Designing a minibinder for ribosome-binding factor A

The binder covers a surface of bacterial ribosome-binding factor A made of strands, loops and flanking helices, where hydrophobic side chains lie among polar and charged ones.

Target sequence: MGSYRLSKVRELIREEASLIIQNELKDPRIGFVTVTDVKLSSDLRYAQIFVSILEDKEKRKQTLEGLKSATPYIRKEIGKRIKLRYAPEIRITFDKSLESKTKLIKLLGSLH

Starting binder, a helical protein of 88 residues: MKRAEFLLIGLHALEYLEFIARRSKNKKKARKFAKAFKKALKKILKFAESNDEEIFRELYDSASSELKGVKNKRISKLRKKAAKIAKQ

The predicted pose of the binder on its target:
């Protein structure tokens, strides 16, 4: 199985989570969200989806509440679209690191 | 301050452009847009610690112009958010 399978499944989860979260959720609490990273456990049981939210503090709180409420749906759709026997447990985490000017500079400098 | 907000908006646009590029039937054109926009954002990095707000704004406007050819609702919304911040 090794790191190649884990990396491939992680990439598939990132792509489908991005599609669902950024384009397909209709909850009005959910503002402008971008998936920035996905971490997947080695046994494929747990996926942490990192998001950045381009909203003020009040709308950001509402967005996180909407995403938490949508998590069962997101988990179901990811499992279905990737054809996993068991969908991983999903946790959506706000990516605070992207609000730091220094962190943004380093991230943009590392992109190809 | 405004610079962090502009850079954050730029990151959202770049991530979405690269997402489109991976899923587009015309991947070469989509990658060209993402590459051009990334290059523009990297120019802004040279002035990230500068006290000259006008130079930073001009570079941001140049980066935003790279997105004019992208017909996409999320990109348009990001450009509007950037324009609002630029007027503050």
């Amino acid at each position: 199985m090794g790191s190649y399978r884990l990396s491939k499944v992680r990439e598939l989860i990132r792509e489908e989570a991005s599609l669902i979260i950024q384009n397909e959720l209709k909850d009005p609490r959910i503002g402008f969200v971008t998936v920035t990273d996905v971490k997947l456990s080695s046994d494929l049981r747990y996926a942490q989806i990192f998001v950045s939210i381009l909203e003020d503090k009040e709308k950001r709180k509402q967005t996180l509440e909407g995403l938490k409420s949508a998590t069962p749906y997101i988990r179901k759709e990811i499992g279905k679209r990737i054809k996993l026997r068991y969908a991983p447990e999903i946790r959506i985490t706000f990516d605070k690191s992207l609000e730091s000017k220094t962190k943004l500079i380093k991230l943009l400098g590392s992109l190809h | 301050m405004k610079r962090a907000e502009f850079l954050l908006i730029g990151l959202h646009a770049l991530e979405y452009l690269e997402f489109i590029a991976r899923r587009s039937k015309n991947k070469k054109k989509a990658r060209k847009f993402a590459k051009a926009f990334k290059k523009a954002l990297k120019k802004i990095l040279k002035f990230a610690e500068s006290n000259d707000e006008e130079i930073f704004r001009e570079l941001y406007d140049s980066a935003s112009s790279e997105l004019k050819g992208v017909k996409n609702k999320r990109i348009s919304k990001l450009r509007k958010k950037a324009a609002k911040i630029a007027k503050q």

Every structure and outcome here is a computer prediction, untested at the bench. Each round makes substitutions in the current lead, the best binder so far, and is compared with it. Residues belong to the binder unless marked as the target's.

1. What does Ser62Ala do in helix 3, where the serine has no lasting contact with the target? Result: Predicted affinity falls sharply, and the starting design stays. The binder can no longer be placed reliably, which the contacts do not explain.

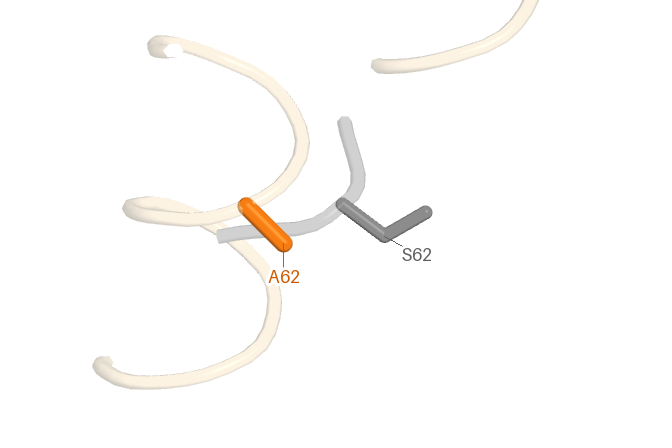
Ser62Ala, with the old side chain gray and the new one orange; target residues, blue in other close-ups, are too distant to be drawn. Throughout, dashed lines are the polar contacts of just the one model drawn; the text goes by what most predictions agree on, which may be fewer bonds.

2. What about Ala48Met with Arg74Pro? Ala48 in helix 2 touches target Ile105, while Arg74 in helix 4 lies against target Gln22 and Phe32 and hydrogen-bonds to the backbone of target Gln22 and Val33. Result: The pair is predicted to bind worse and is dropped. The binding pose becomes uncertain. Proline cannot donate arginine's hydrogen bonds and tends to break helices, making it the likelier cause.

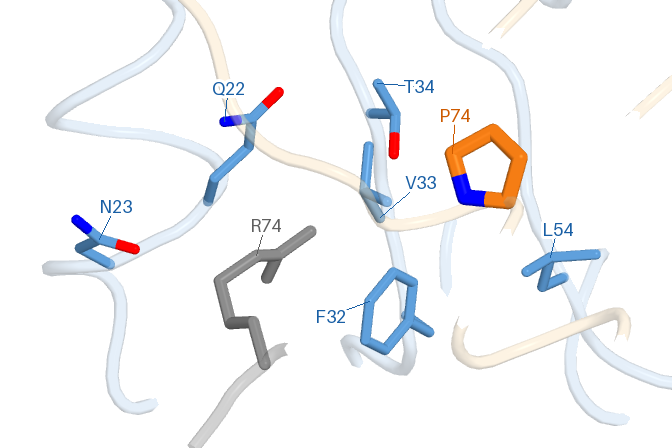
Arg74Pro, overlaid on the earlier pose near target Gln22, Phe32 and Val33.

3. How does Ala48Met fare alone, opposite target Ile105? Result: It is predicted to be beneficial and gives the new lead. Methionine keeps that contact, while Ala4 gains target Lys101 and Leu7 gains target Leu108. The longer side chain probably fits better against this target helix, and the previous loss now points to the proline.

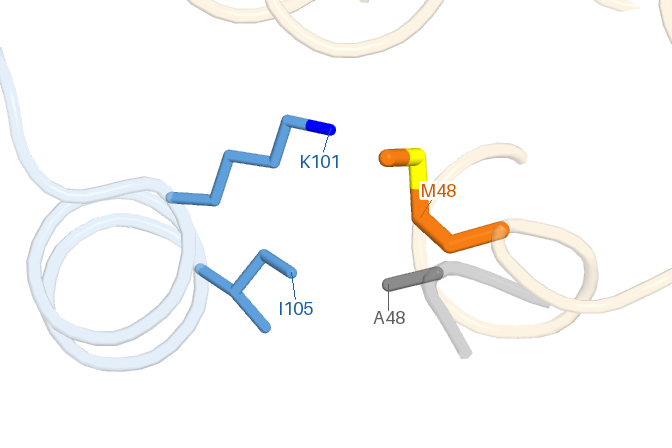
Ala48Met beside target Lys101 and Ile105.

4. What follows from Glu15Tyr and Leu41Gly? Glu15 in helix 1 forms a salt bridge with target Arg14 and touches target Thr34; Leu41 in helix 2 grazes target Leu108. Result: Predicted affinity rises, and both are kept. The binder shifts, setting Tyr15 against target Thr36, Leu98 and Leu107, while Glu18 takes over the salt bridge. Leu7 trades target Leu104 and Leu108 for target Glu99, and Gly41 only brushes those leucines. The aromatic ring plausibly suits its largely hydrophobic neighbours, though glycine may make room for the shift, so neither gets sole credit.

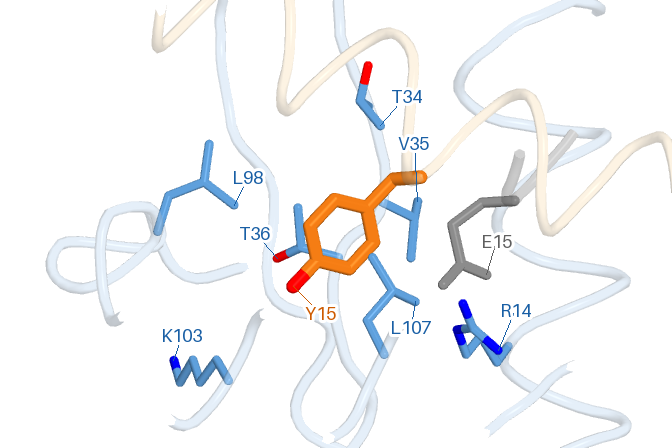
Glu15Tyr among target Arg14, Thr36, Leu98 and Leu107.

5. Leu14 in helix 1 rests on target Leu107, so what does Leu14Phe do? Result: The variant is inferior by the score and is set aside. The ring meets target Leu104 instead, and Glu18 loses a hydrogen bond to target Ser110. Phenylalanine may be too bulky to sit where leucine does.

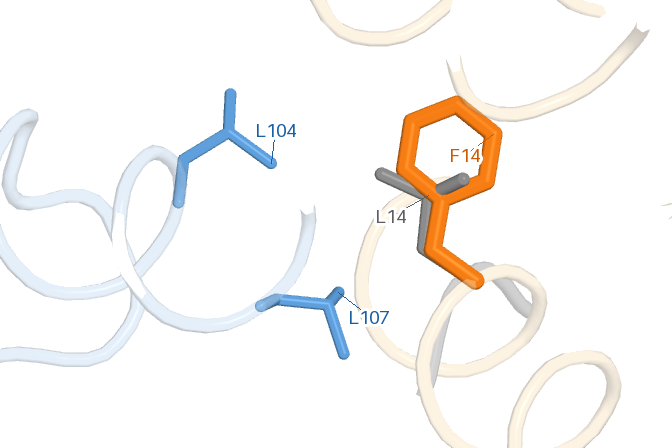
Leu14Phe with target Leu104 and Leu107.

6. What happens with Leu8Gly, where the helix 1 leucine leans on target Leu54? Result: It is predicted to be neutral, and the current lead stands. Glycine hardly reaches target Leu54, but other binder residues also cover that leucine, which may explain the tolerance.

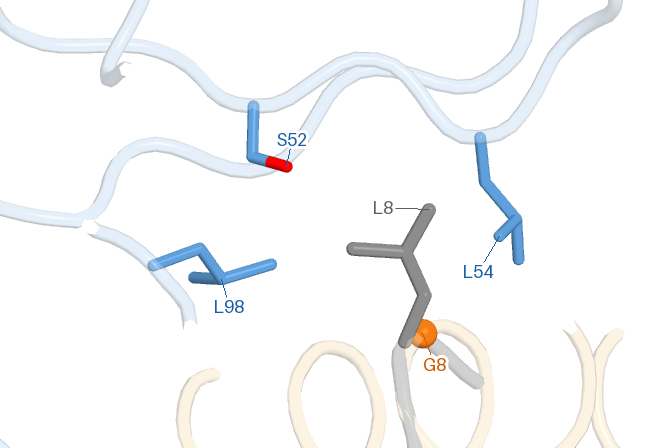
Leu8Gly near target Ser52, Leu54 and Leu98.

7. How do Tyr15Glu, Arg74Val and Ala86Val fare together? Tyr15 touches target Thr36, Leu98 and Leu107; Arg74 touches target Gln22 and Phe32 and hydrogen-bonds to target Val33 and Thr34; Ala86 in helix 4 has no regular partner. Result: The predicted effect is strongly negative, and none is kept. No dependable pose emerges. Replacing two large interface side chains probably does the damage, but their shares cannot be separated.

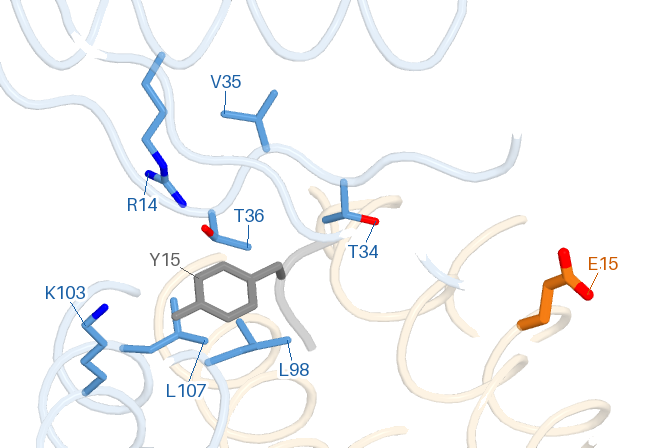
Tyr15Glu, overlaid on the earlier pose near target Arg14, Thr36, Leu98 and Leu107.

8. Lys81 in helix 4 lies across target Phe32 and Leu54. What does Lys81Arg change? Result: The variant is predicted to bind better and becomes the current lead. Arginine still touches target Phe32 and adds a hydrogen bond to the backbone of target Leu54 and a salt bridge with target Glu55. The charge is unchanged, so the gain likely comes from its broad guanidinium group reaching both partners.

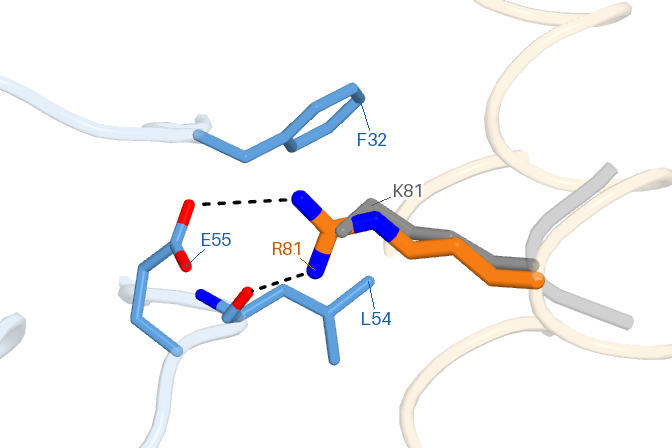
Lys81Arg with target Phe32, Leu54 and Glu55.

9. What comes of Ile9Phe, Tyr16His and Phe19His in helix 1? Ile9 touches target Leu54, Tyr16 meets target Gln22, and Phe19 covers target Glu15, Ser18 and Leu19. Result: The set is predicted to be highly deleterious and is discarded. The binder finds no clear placement. Histidine may be too polar to replace Phe19, or Phe9 may crowd its neighbours; neither is tested alone.

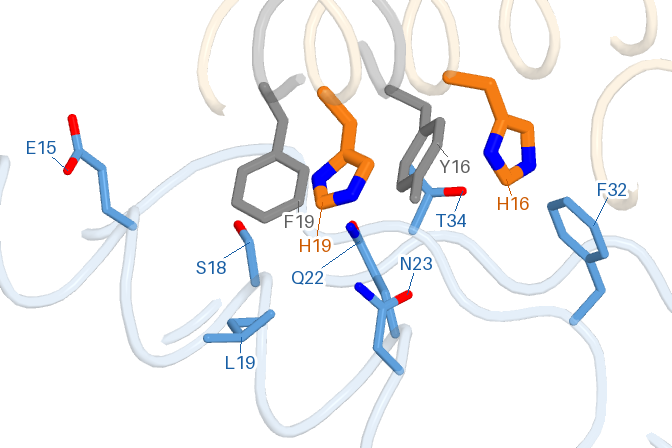
Phe19His and Tyr16His, overlaid on the earlier pose near target Glu15, Ser18, Leu19 and Gln22.

10. What about Lys42Ile with Arg81Ala? Lys42 in helix 2 skims target Leu108, and Arg81 engages target Phe32, Leu54 and Glu55. Result: Predicted affinity falls, so the current lead stays. Ile42 makes the same marginal contact, whereas Ala81 loses all of arginine's partners, which is the likelier reason.

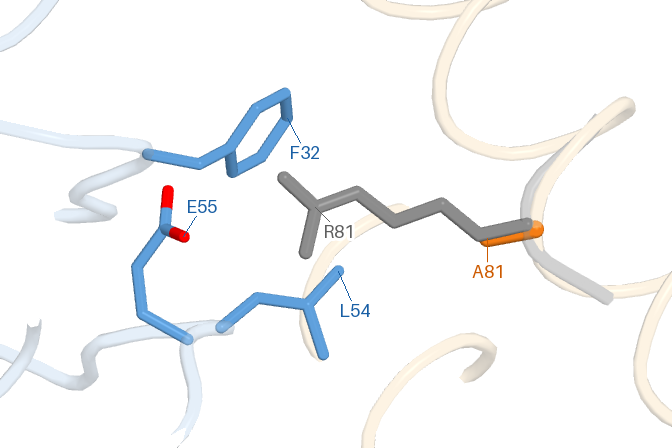
Arg81Ala with target Phe32, Leu54 and Glu55.

11. What do His12Thr and Tyr15Met do in helix 1? His12 hydrogen-bonds to target Thr34 and Ser52 and touches target Ile53 and Leu54, while Tyr15 sits on target Thr36, Leu98 and Leu107. Result: The pair is predicted to bind far worse and is not kept. Its pose is unreliable. Threonine is probably too short to bridge the strands as histidine does, and losing the tyrosine ring may add to the cost.

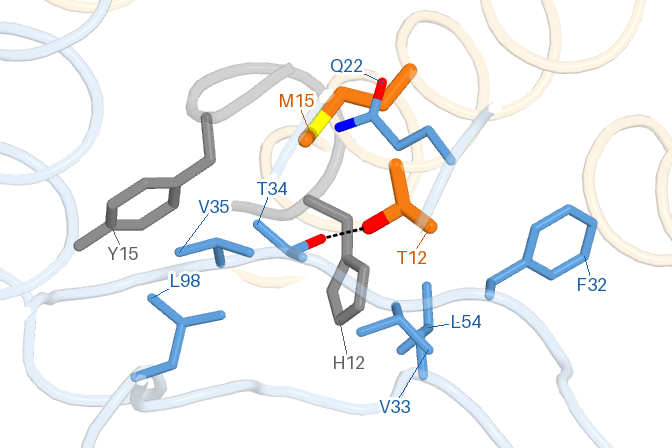
His12Thr and Tyr15Met near target Phe32, Thr34, Leu54 and Leu98.

12. How do Tyr16Asn, Ser24Ala and Ala40Ile fare? Tyr16 touches target Gln22, while Ser24 in a loop and Ala40 in helix 2 have no stable target contact. Result: The variant is superior by the score, and all three carry forward. Asn16 hydrogen-bonds to target Thr34, and Ala24 and Ile40 stay off the interface. Leu14, Arg23 and Ile44 gain contacts with target Leu107, Leu19 and Leu104, respectively, as some others lapse. Either the new bond or a change within the binder could be responsible.

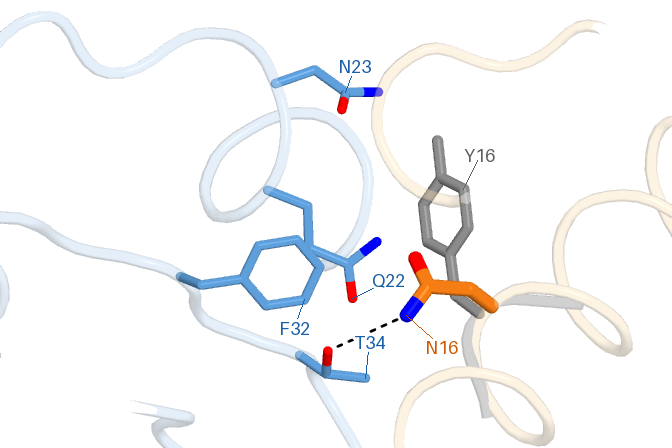
Tyr16Asn near target Gln22, Phe32 and Thr34.

13. What does Met1Ser do at the binder's N-terminus, which makes no consistent contact with the target? Result: Predicted affinity falls steeply, and Met1 stays. The binder's position becomes uncertain, for no reason visible in the contacts.

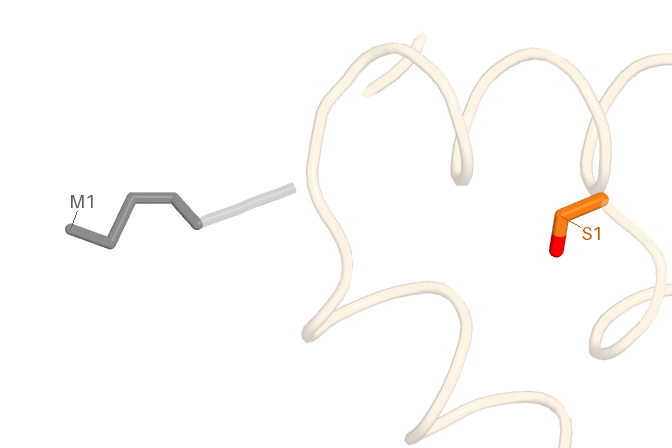
Met1Ser, overlaid on the earlier pose, with no target residue near enough to draw.

14. And Arg57Lys, at a helix 3 position off the interface? Result: Predicted affinity is about the same, and the current lead is retained. Lysine also stays clear of the target and preserves the charge, which probably explains the indifference.

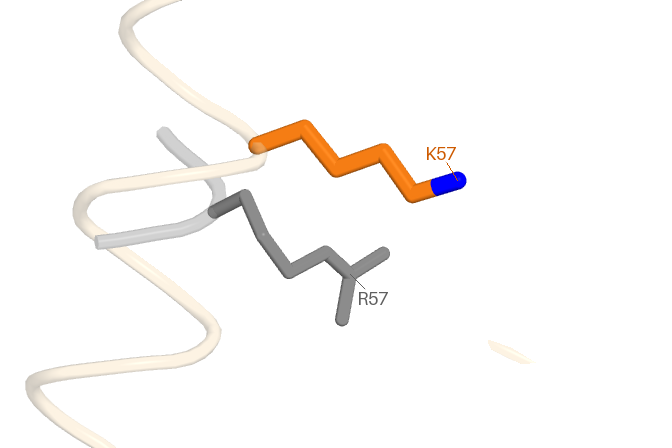
Arg57Lys, with no target residue near enough to draw.

15. Met48 now lies against target Glu99, Lys101 and Leu104. What does Met48Phe bring? Result: The two designs are about level by the score, so methionine stays. The ring keeps those partners and adds target Ser100, while Glu18 loses its hydrogen bond to target Ser110. The site seems to accept either large hydrophobic side chain.

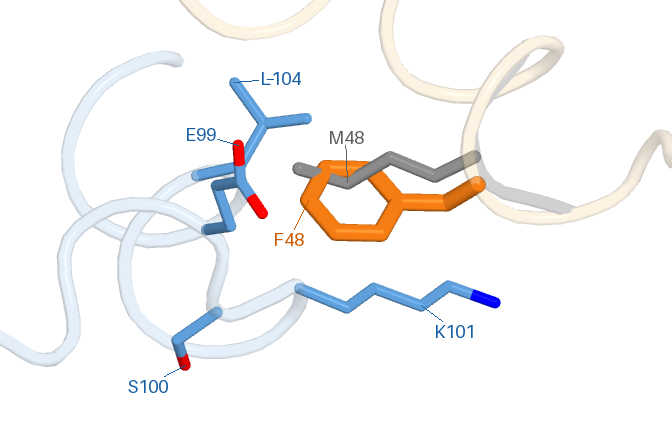
Met48Phe with target Glu99, Ser100, Lys101 and Leu104.

16. Asn16 hydrogen-bonds to target Thr34, so what happens on reverting it with Asn16Tyr? Result: The reversal is predicted to be neutral, and Asn16 remains. Tyrosine returns to target Gln22. This suggests that the gain in round 12 owes more to Ser24Ala, Ala40Ile or both than to asparagine's hydrogen bond.

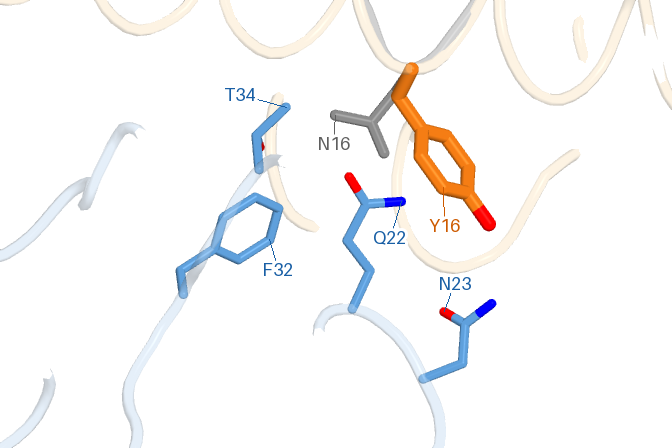
Asn16Tyr near target Gln22, Phe32 and Thr34.

17. What does Ala63Ile do in helix 3, where alanine has no regular target partner? Result: The predicted effect is positive, and the substitution is kept. Ile63 stays off the interface, but Arg22 gains a salt bridge with target Glu11, and Ile85 takes over from Ile9 on target Leu54. The larger side chain may adjust how the binder's helices sit together.

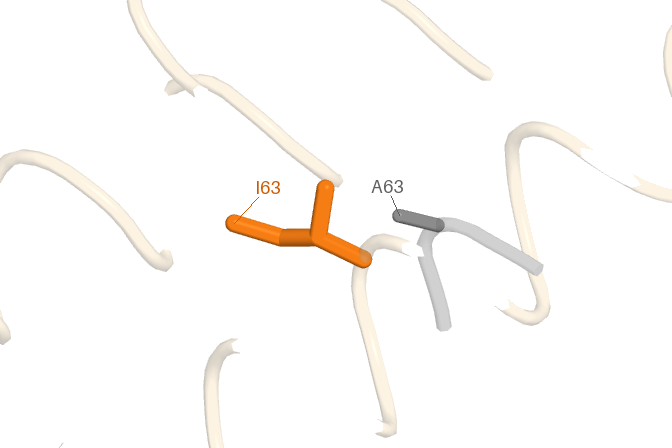
Ala63Ile, with no target residue near enough to draw.

18. Leu7 in helix 1 touches target Glu99. How does Leu7Arg fare? Result: It is predicted to bind worse, and leucine stays. Arginine forms a salt bridge with that glutamate, but the Arg22 and Ile85 contacts gained in round 17 disappear. The new charge pair may draw the binder into a less favorable fit overall.

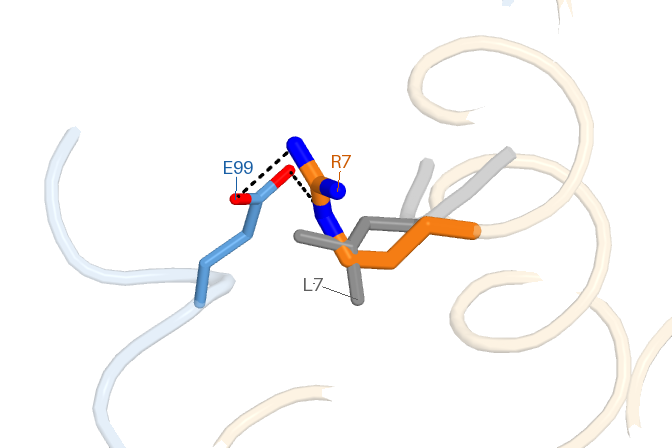
Leu7Arg beside target Glu99.

The best design is the lead from round 17, carrying Glu15Tyr, Tyr16Asn, Ser24Ala, Ala40Ile, Leu41Gly, Ala48Met, Ala63Ile and Lys81Arg. It is predicted to bind far better than the start, and its interface is modelled with confidence.

Final sequence: MKRAEFLLIGLHALYNLEFIARRAKNKKKARKFAKAFKKIGKKILKFMESNDEEIFRELYDSISSELKGVKNKRISKLRKRAAKIAKQ

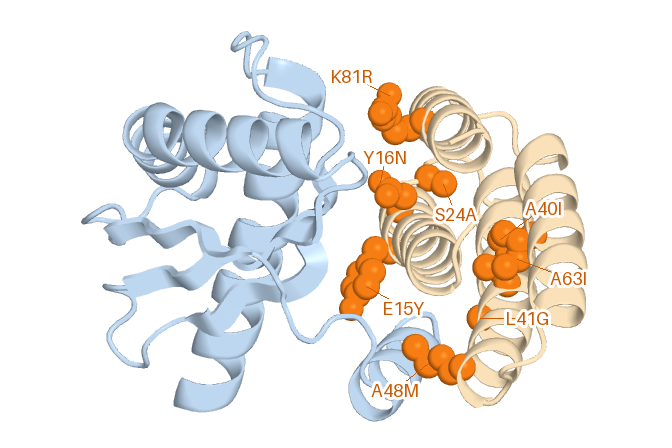
The final complex, with the target pale blue, the binder pale orange and side chains that differ from the start as orange spheres.

What does this target want from a binder? Along helix 1, the predictions favor His12 bridging target Thr34 and Ser52, an aromatic Tyr15 against target Leu98 and Leu107, and Phe19 over target Leu19, although these positions change only alongside others. Leucine is preferred to phenylalanine at position 14 and to arginine at position 7. Glu18, Arg22 and Arg23 supply charges opposite to target Arg14, Glu11 and Glu15.

On either side, the predictions favor a large hydrophobic residue at position 48, against the target's C-terminal helix, and arginines at 74 and 81, which lie on target Phe32 and hydrogen-bond to the target's backbone. Positions 8, 16 and 57 tolerate the substitutions tried singly. The predictions argue against shortening those arginines, putting proline at 74, or assuming that an extra salt bridge must help. Positions off the interface also count: isoleucine is favored at 63, while Ser62Ala and Met1Ser are best avoided.